Q: What is the target?

A: It is a lipocalin-like domain-containing protein from Actinomycetes, or possibly one domain of it. The binder is an antibody Fv, with its heavy and light chains each numbered sequentially.

Q: These are the starting sequences.

Target: MTIVGEWDVLIKTPIGSLVVTYAFSPDEDGLRGTATLNGETMSLRDISVDGDTVTWQQSVTKPMRLNLEFDVIVTGDQLNGHSRAGRLPRSKVTGTRRG

Binder: VH: QVQLPESGPRLVKPSETLSLTCSVSGESITNDYYMWTWIRQHPGKGLEWIGNIKFDGSTIYSPSLKTRLTISIDTSKNQFYLRLNSATAADTAVYYCARFGFNDDDDDDDDDDIMVWGQGTTVTVSS VL: DIVMTQSPLSLPVTPGEPASISCRSSQSHEESDDFNYLDWYLQKPGQSPQLLIYLVSNRFSGVPDRFSGSGSGTYFTLKISRVEAEDVGVYYCMQLHGGRITFGQGTKVEIK

Here is the predicted structure of the unmutated complex.
Amino acid sequence: MTIVGEWDVLIKTPIGSLVVTYAFSPDEDGLRGTATLNGETMSLRDISVDGDTVTWQQSVTKPMRLNLEFDVIVTGDQLNGHSRAGRLPRSKVTGTRRG
Amino acid sequence: QVQLPESGPRLVKPSETLSLTCSVSGESITNDYYMWTWIRQHPGKGLEWIGNIKFDGSTIYSPSLKTRLTISIDTSKNQFYLRLNSATAADTAVYYCARFGFNDDDDDDDDDDIMVWGQGTTVTVSS
Amino acid sequence: DIVMTQSPLSLPVTPGEPASISCRSSQSHEESDDFNYLDWYLQKPGQSPQLLIYLVSNRFSGVPDRFSGSGSGTYFTLKISRVEAEDVGVYYCMQLHGGRITFGQGTKVEIK
């Protein structure tokens, strides 16, 4: 299964729920990705793929900064997993591939 | 260890401006991890949030106070400020500054504190 | 505007007995599914408030395990399984929503 493409993702963070558009594309050295929230686009860091499992890092900055680590499993047109902000409890992540 | 002492005049006359300073020590106020916060507590009453400021100057104010309220920041002095115009006796309270946020970088000493409170300063608005 | 309503506002307790404090958010049902940042604070006599529980149910470092939090949506509960004399003070719930902080009215816990 591949995470390449665009995704509509719901993230329940410690500071609230976010609806985020992700885009993953091939790169010479693996994958690159972006997350778009409220018209602002940011680059993902440290994207890693192991079978159906994909991990990456990103930050949100409003109302305050949280550094998030993502660990999801891709199943066809769905992704499911968790995000974690440091030592805070994990937050649920669910997503659907865009048409 | 971060500390947030509040300072300013303890007696304010009605109709004048209530002004307080929070002096941050033990860490730099110049970061995007935190909201810097003012909270007050009226005599015998509960806690009331006043507003937040980030180091870039952006603010969020309590709706009930925003028409009289200015919160500002001076990163070069490591301080943030409260100004509440047209003071009345209803503004008599203990005023706290506070820091709210989650810093999960390699900082080794403030990961255990999600909100850090100052010790509070009493301001009386009276003739 | 979110209002956080605590019950009871006064709670006399006997040491060794359980205690329970509730907190209800005026947030609409639709908004309550999007945000669950709720803290509990204790203000002991003569002190600044101190964090007990963050994110509904997580005990802060050093907080005894007799304190527990639960809830979801618009209704949240702090429980003390066995009250001790050091637990006296005023308990506040706090919600963070959209960068705004709202406190409950406080619940005064006293030893009978």

Where do they meet?

A: The heavy chain lies mainly along the target stretch from T61 to N67, and also reaches target G86, R87 and L88. The light chain touches target P14, I15, L88 and P89. Every structure and binding outcome here is predicted, not measured. Each variant is compared with the parent, meaning the best design so far.

Q: Heavy M35, in CDR-H1, packs against target P63 and M64. Is M35Y predicted to bind better or worse than the parent?

A: Worse. The variant has no reliable pose, so its contacts cannot be read. A rigid ring may fit poorly where flexible methionine sits.

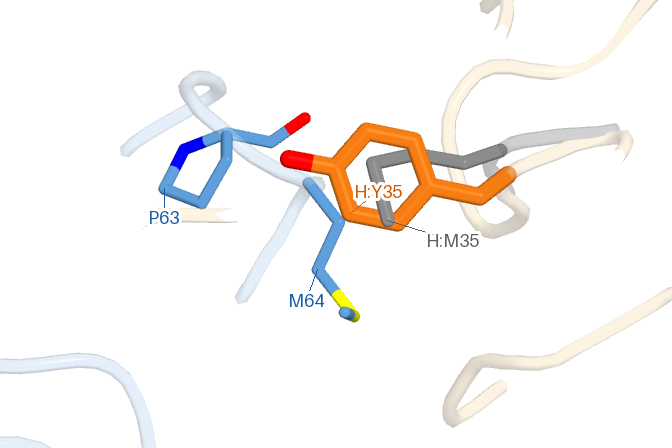
Heavy M35Y beside target P63 and M64, with the old side chain gray, the new one orange and target residues blue. Only one of the repeated predictions is pictured each time, with dashes for its possible hydrogen bonds; the description keeps to bonds found in a majority of the models.

Q: Heavy D105, in CDR-H3, only grazes target N67. With D105N, would the modelled hold be firmer?

A: No, about as firm as before. Asparagine grazes the same residue, so the charge seems to matter little. The parent stays.

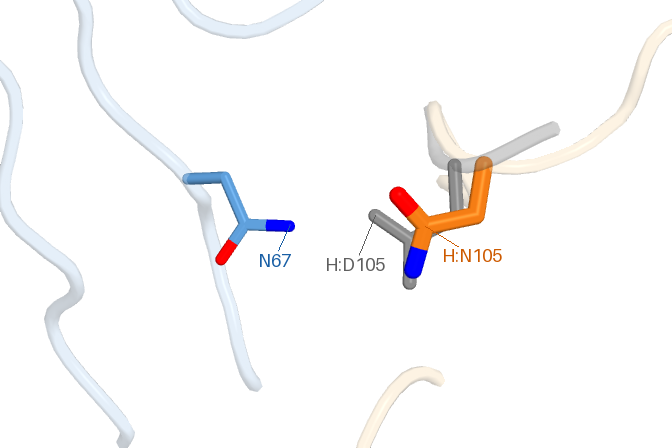
Heavy D105N near target N67.

Q: Next is heavy K54Q + light E30T + light L55Y. K54, in CDR-H2, hydrogen-bonds to the target T61 backbone. E30 has no steady contact, and L55, in CDR-L2, rests on target P14, L88 and P89. Does this leave the target more firmly bound in the prediction?

A: Yes, more firmly, and this becomes the parent. Heavy Q54 keeps the T61 bond, adds bonds to target K62 and the P63 backbone, and packs against both. Heavy D56 gains a salt bridge to K62. Light T30 makes no steady contact, and light Y55 rests on P89 alone. Removing a positive charge beside target K62 plausibly helps, but no single substitution can be credited.

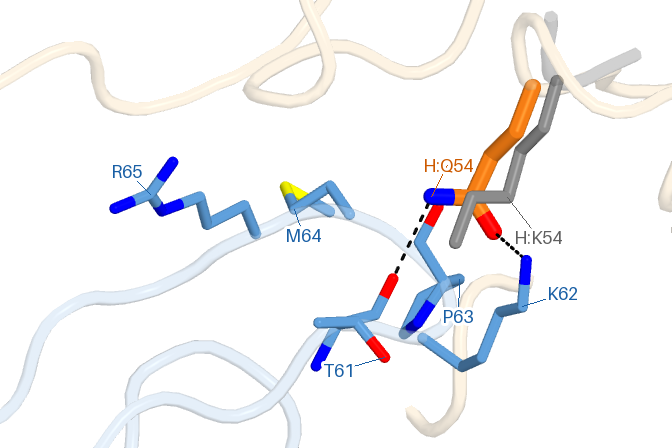
Heavy K54Q with target T61, K62, P63, M64 and R65.

Q: Heavy S58 hydrogen-bonds to target K62, heavy G101 brushes target M64, and light framework Y54 lies against target L88. How does heavy S58W + heavy G101P + light Y54R compare?

A: Its predicted binding is far worse, with no trustworthy pose. Tryptophan adds bulk, proline constrains CDR-H3, and arginine puts charge beside a leucine. Any of these could be responsible.

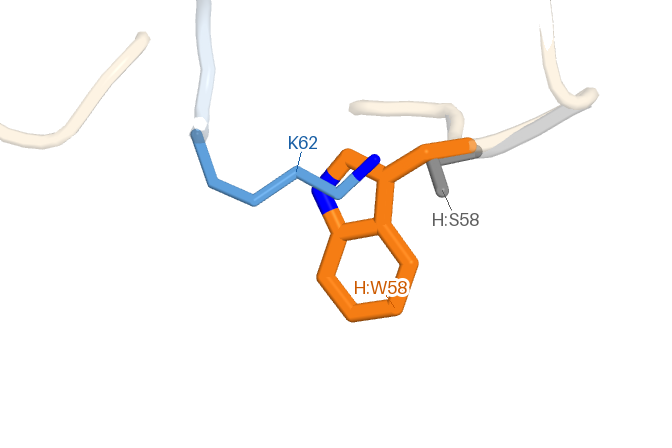
Heavy S58W near target K62, with the variant laid onto the parent's pose.

Q: In this parent, heavy M35 still contacts target P63 and M64. Would M35Y tighten the predicted grip here?

A: No, it loosens it. Tyrosine packs on both and hydrogen-bonds to the P63 backbone, but heavy Q54 loses its own bond to that backbone and its packing on target K62. The ring appears to make its contact at a neighbour's expense.

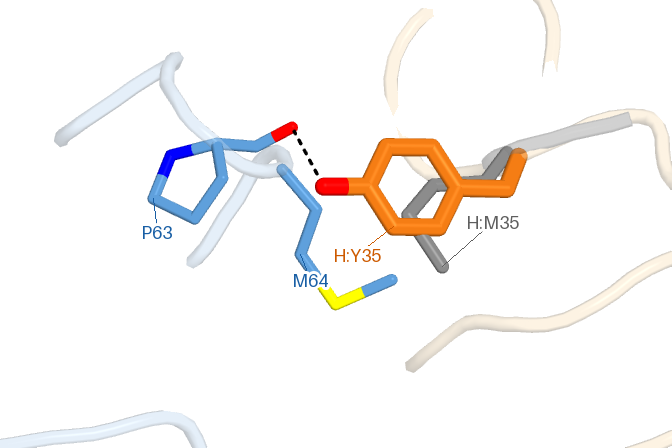
Heavy M35Y with target P63 and M64.

Q: Light F35, in CDR-L1, lies across target P14, I15 and G16. Does F35M leave the target more firmly bound in the model?

A: No, just as firmly, so the parent stays. Methionine only skims target K12 and T13, while heavy N103 gains a backbone hydrogen bond to target R87. The loss and gain may offset each other.

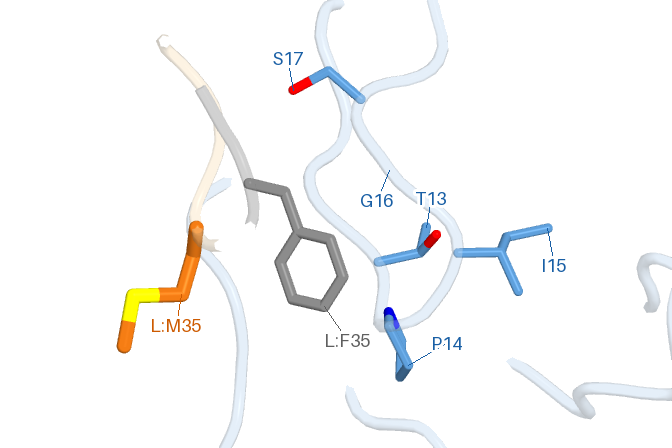
Light F35M beside target T13, P14, I15, G16 and S17.

Q: Light S32, also in CDR-L1, has no steady target contact. Is S32T expected to bind better or worse?

A: Neither; about the same. Threonine makes no lasting contact either, so its extra methyl group probably has nothing to meet. It is not kept.

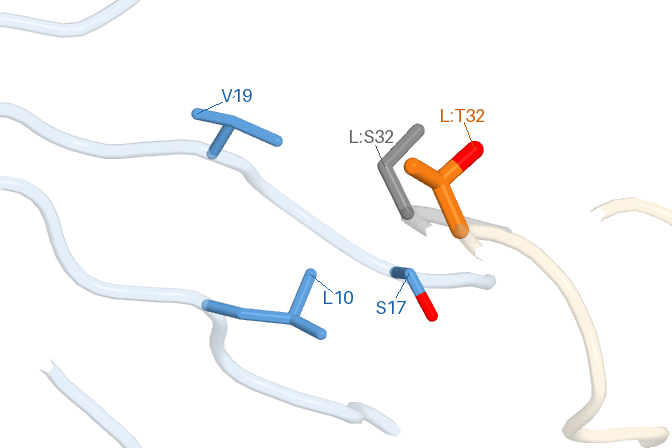
Light S32T with target L10, S17 and V19.

Q: Heavy Q54 hydrogen-bonds to target K62 and the T61 and P63 backbones, and packs on K62 and P63. Would Q54D give a firmer computed hold?

A: No, about as firm, and glutamine stays. Aspartate gives up the backbone bonds but packs on K62 and forms a salt bridge with it. A charge pair apparently substitutes for the neutral hydrogen-bond network.

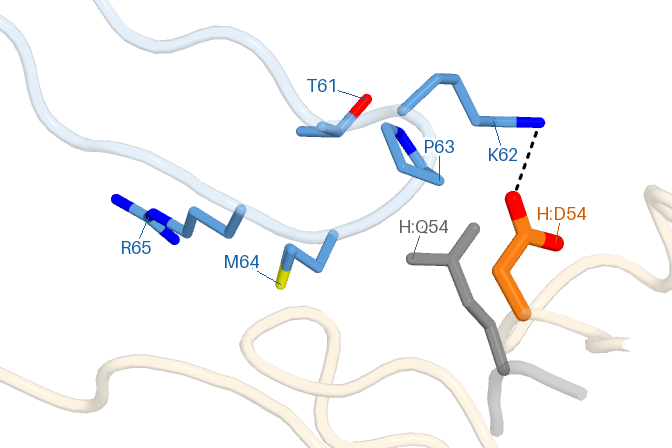
Heavy Q54D with target T61, K62, P63, M64 and R65.

Q: Heavy D32, in CDR-H1, holds target R65 through a salt bridge, packing and a backbone-to-backbone hydrogen bond. Heavy S58 bonds to target K62, and light D34 pairs with target K12. Does heavy D32A + heavy S58I + light D34N strengthen predicted binding?

A: No, it weakens it greatly, and no dependable pose emerges. Three polar partners of positively charged target residues change together. That may explain the result, but their shares cannot be separated.

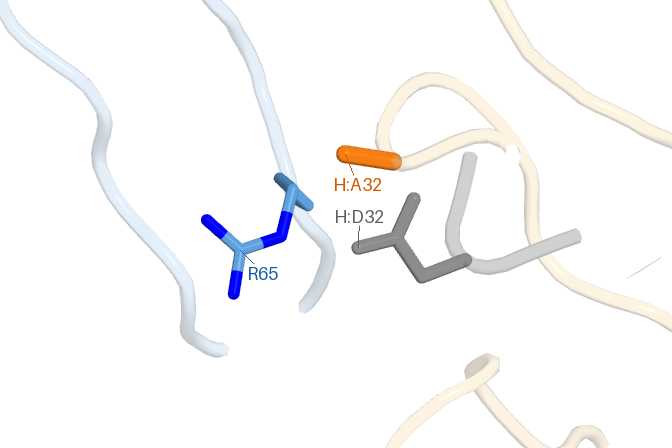
Heavy D32A beside target R65.

Q: Now take heavy S58M + heavy F102L + light E31R. S58 bonds to target K62, F102 in CDR-H3 packs on target M64, L66 and L88, and E31 has no steady contact. Is the prediction better or worse?

A: Worse. Heavy M58 touches K62 without the hydrogen bond, heavy L102 keeps the same partners, and light R31 finds none. Heavy Y33 also loses its bond to target N67. The lost hydrogen bonds or the smaller side chain at 102 could be the cost.

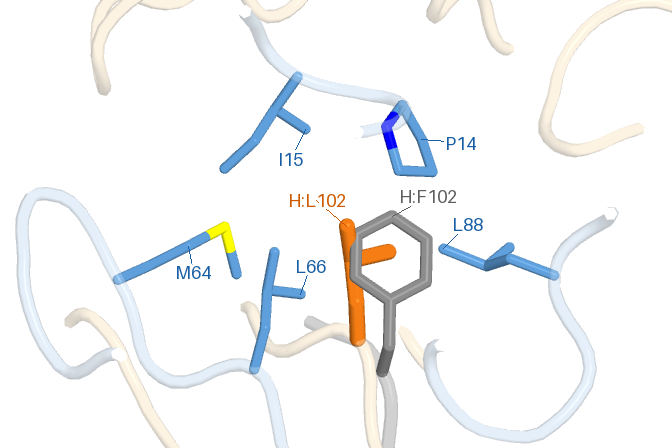
Heavy F102L among target P14, I15, M64, L66 and L88.

Q: Heavy Y33, in CDR-H1, packs against target R65 and hydrogen-bonds to N67. With Y33L, would the modelled binder hold more firmly?

A: No, less firmly. Leucine still meets R65 but has no hydroxyl to offer N67. Tyrosine likely suits this spot because it can both lie against arginine and reach a polar partner.

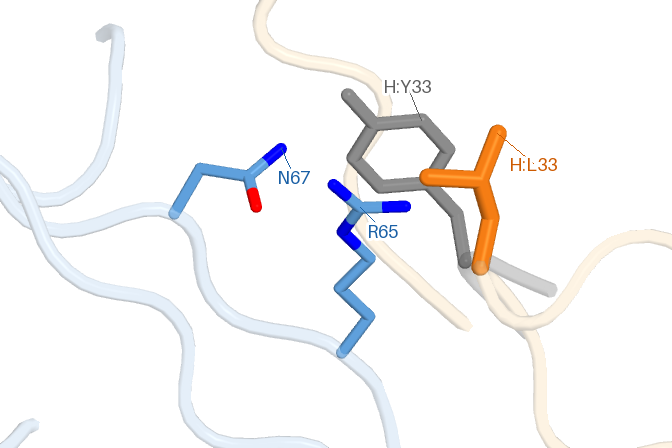
Heavy Y33L with target R65 and N67.

Q: Light Y37, in CDR-L1, rests on target P14. Does Y37T leave the target more firmly bound in the prediction?

A: No, just as firmly, and it is not kept. Threonine makes only glancing contact with target T13 and P14, while heavy D112 gains a salt bridge to target R87. Either the tyrosine contributes little or the new bridge compensates.

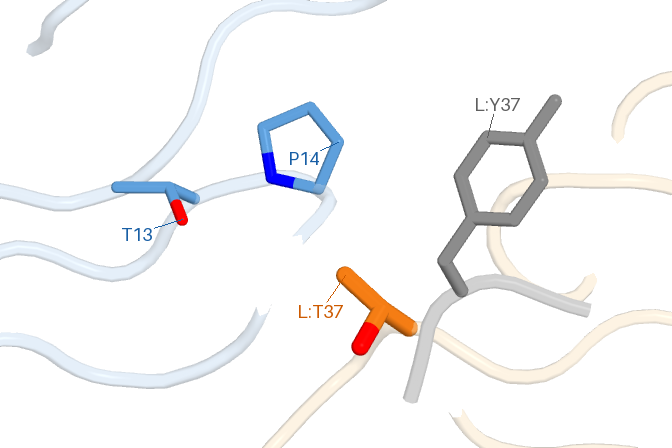
Light Y37T near target T13 and P14.

Q: Heavy D105 has no steady contact in this parent. Is D105T predicted to do better or worse?

A: Neither, so the parent stays. Threonine also stays clear of the target. Together with D105N, this suggests a tolerant position at the edge of the interface.

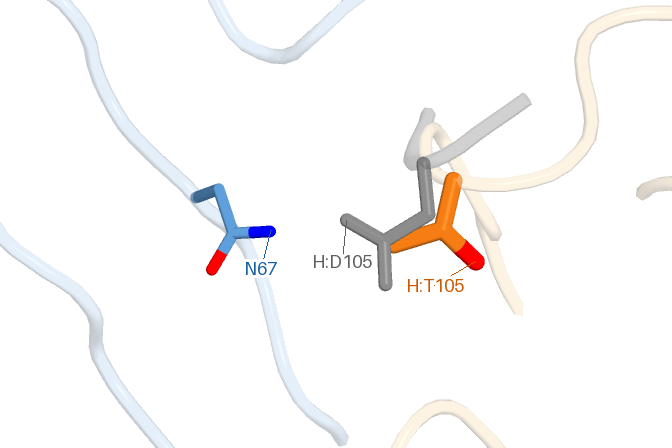
Heavy D105T near target N67.

Q: Back at light Y37, which touches target P14, would Y37W give a firmer predicted hold?

A: Yes, firmer, and it becomes the parent. Tryptophan keeps P14 and also reaches target M64 and L88. Since threonine was no worse than tyrosine, the gain likely comes from spanning these extra nonpolar residues.

The neighbours adjust too. Heavy F102 trades target M64 for R87, and light Y54 trades packing on L88 for a hydrogen bond to R87. Light D34 gains a bond to target S17, while heavy D32 stops packing on target R65.

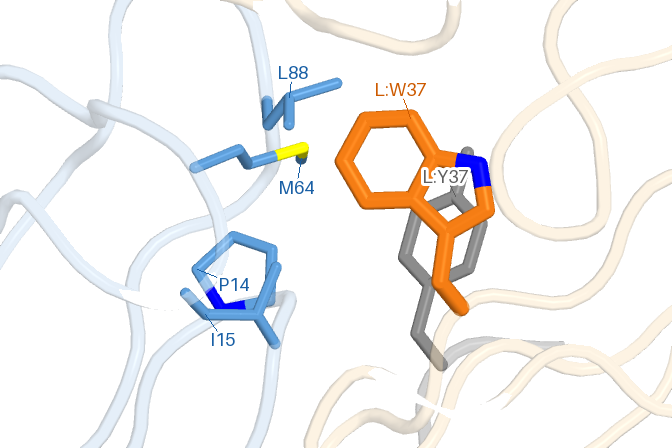
Light Y37W among target P14, I15, M64 and L88.

Q: Heavy M35 now packs on target P63 alone. Does M35Y make computed binding firmer in this setting?

A: No, far less firm. Tyrosine settles on target M64, and heavy Q54 loses both its packing and its backbone bond at P63. A new salt bridge from heavy D113 to target R87 does not make up for it. Tyrosine has now fared worse in three parents, which suggests it crowds this spot.

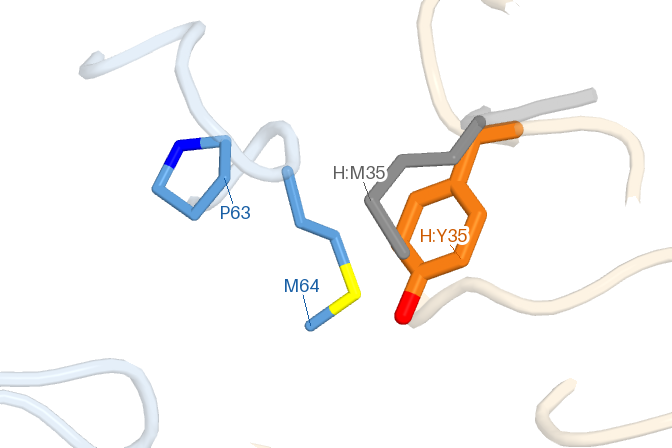
Heavy M35Y beside target P63 and M64.

Q: Light D34, in CDR-L1, forms a salt bridge with target K12 and a hydrogen bond with S17. Is D34W predicted to bind better or worse?

A: Far better, and it becomes the parent. The pose shifts, and tryptophan nestles among target I11, L18, V20, L37, M42, V60 and L68. These nonpolar side chains, mostly on strands, form a pocket suited to a large aromatic ring and unsuited to aspartate. Burying the ring probably outweighs the lost polar bonds.

Light E31 now packs on target N38, and heavy D32 regains packing and a backbone bond with target R65. Heavy F102 leaves target L66, and light W37 leaves target P14 and M64.

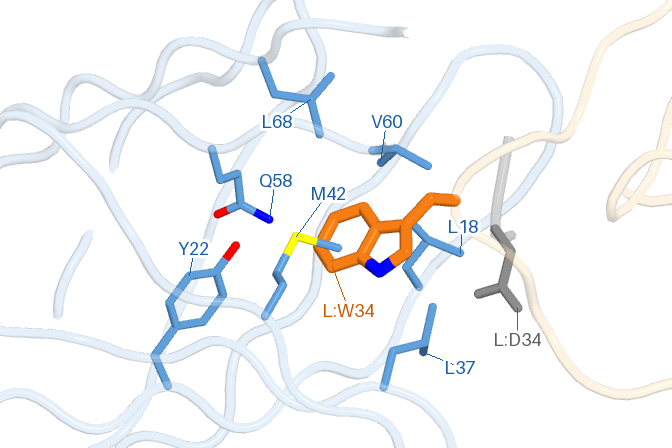
Light D34W with target L18, Y22, L37, M42, Q58, V60 and L68, with the parent laid onto the variant's pose.

Q: Light N58, in CDR-L2, only brushes target P89. Would N58G make the modelled hold firmer?

A: No, less firm. Glycine has no steady contact, and farther away light E31 loses its packing on target N38 and light F35 on target K62. So slight a direct contact hardly explains this; added backbone flexibility may unsettle the light-chain loops.

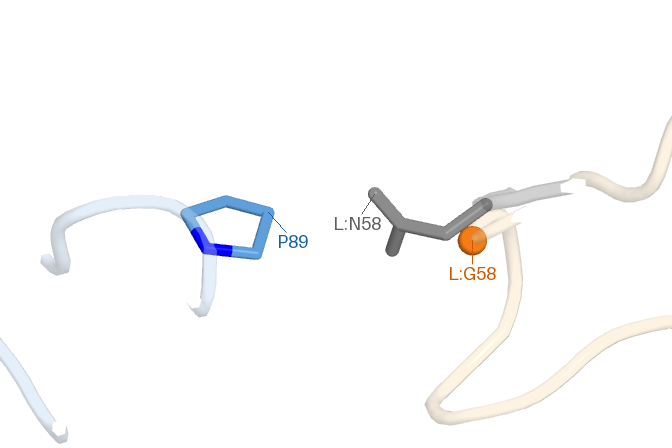
Light N58G near target P89.

Q: Heavy Y34, in CDR-H1, grazes target P63 and M64. Does Y34V leave the target more firmly bound in the prediction?

A: No, less firmly. Valine grazes only M64. Heavy F102 moves from target R87 to M64 and L66, heavy D104 leaves target G86, and light E31 leaves target N38. The tyrosine may support the surrounding loops more than it binds directly.

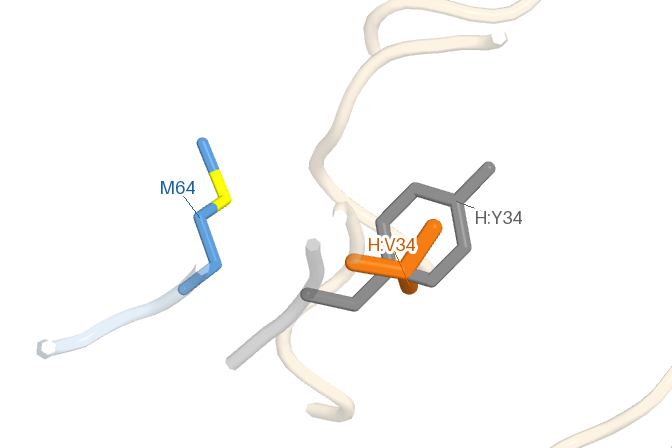
Heavy Y34V near target M64.

Q: Which design comes out best overall?

A: The one carrying heavy K54Q and light E30T + D34W + Y37W + L55Y. It is predicted to bind far better than the start, with a confidently modelled interface.

Its sequence is: VH: QVQLPESGPRLVKPSETLSLTCSVSGESITNDYYMWTWIRQHPGKGLEWIGNIQFDGSTIYSPSLKTRLTISIDTSKNQFYLRLNSATAADTAVYYCARFGFNDDDDDDDDDDIMVWGQGTTVTVSS VL: DIVMTQSPLSLPVTPGEPASISCRSSQSHTESDWFNWLDWYLQKPGQSPQLLIYYVSNRFSGVPDRFSGSGSGTYFTLKISRVEAEDVGVYYCMQLHGGRITFGQGTKVEIK

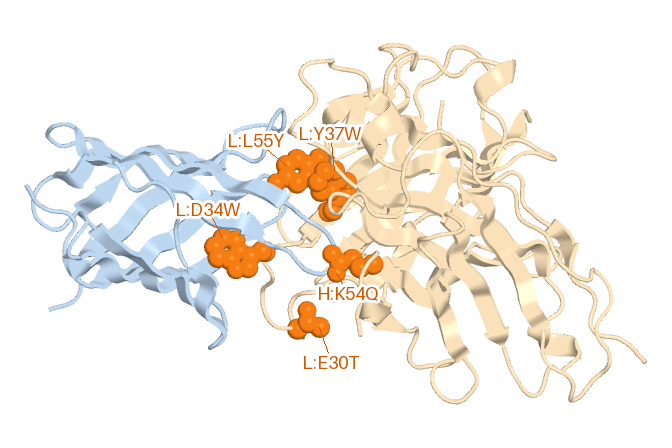
The whole final complex, with the target pale blue, the binder pale orange and side chains that differ from the start as orange spheres.

Q: What does this target want from a binder?

A: Above all, the predictions favor a large aromatic side chain in the target's nonpolar pocket, supplied by light W34. Nonpolar contacts extend from there. Light F35 covers target V60, K62, P63, M64 and L66, while light W37, light Y54, light Y55 and heavy F102 gather around target L88.

Along target T61 to N67, they favor matched polar partners: glutamine or aspartate at heavy 54, with heavy D56 and S58, for K62; heavy D32 for R65; and heavy Y33 for R65 and N67. The cases for D32 and S58 rest on contacts and combined substitutions, and D56 on contacts alone. Heavy M35 and F100 supply packing on target M64.

They disfavor tyrosine at heavy 35, leucine at heavy 33, and trimming heavy Y34 or light N58, even though those two scarcely touch the target. Small changes at uninvolved positions, such as heavy 105, offer no predicted gain.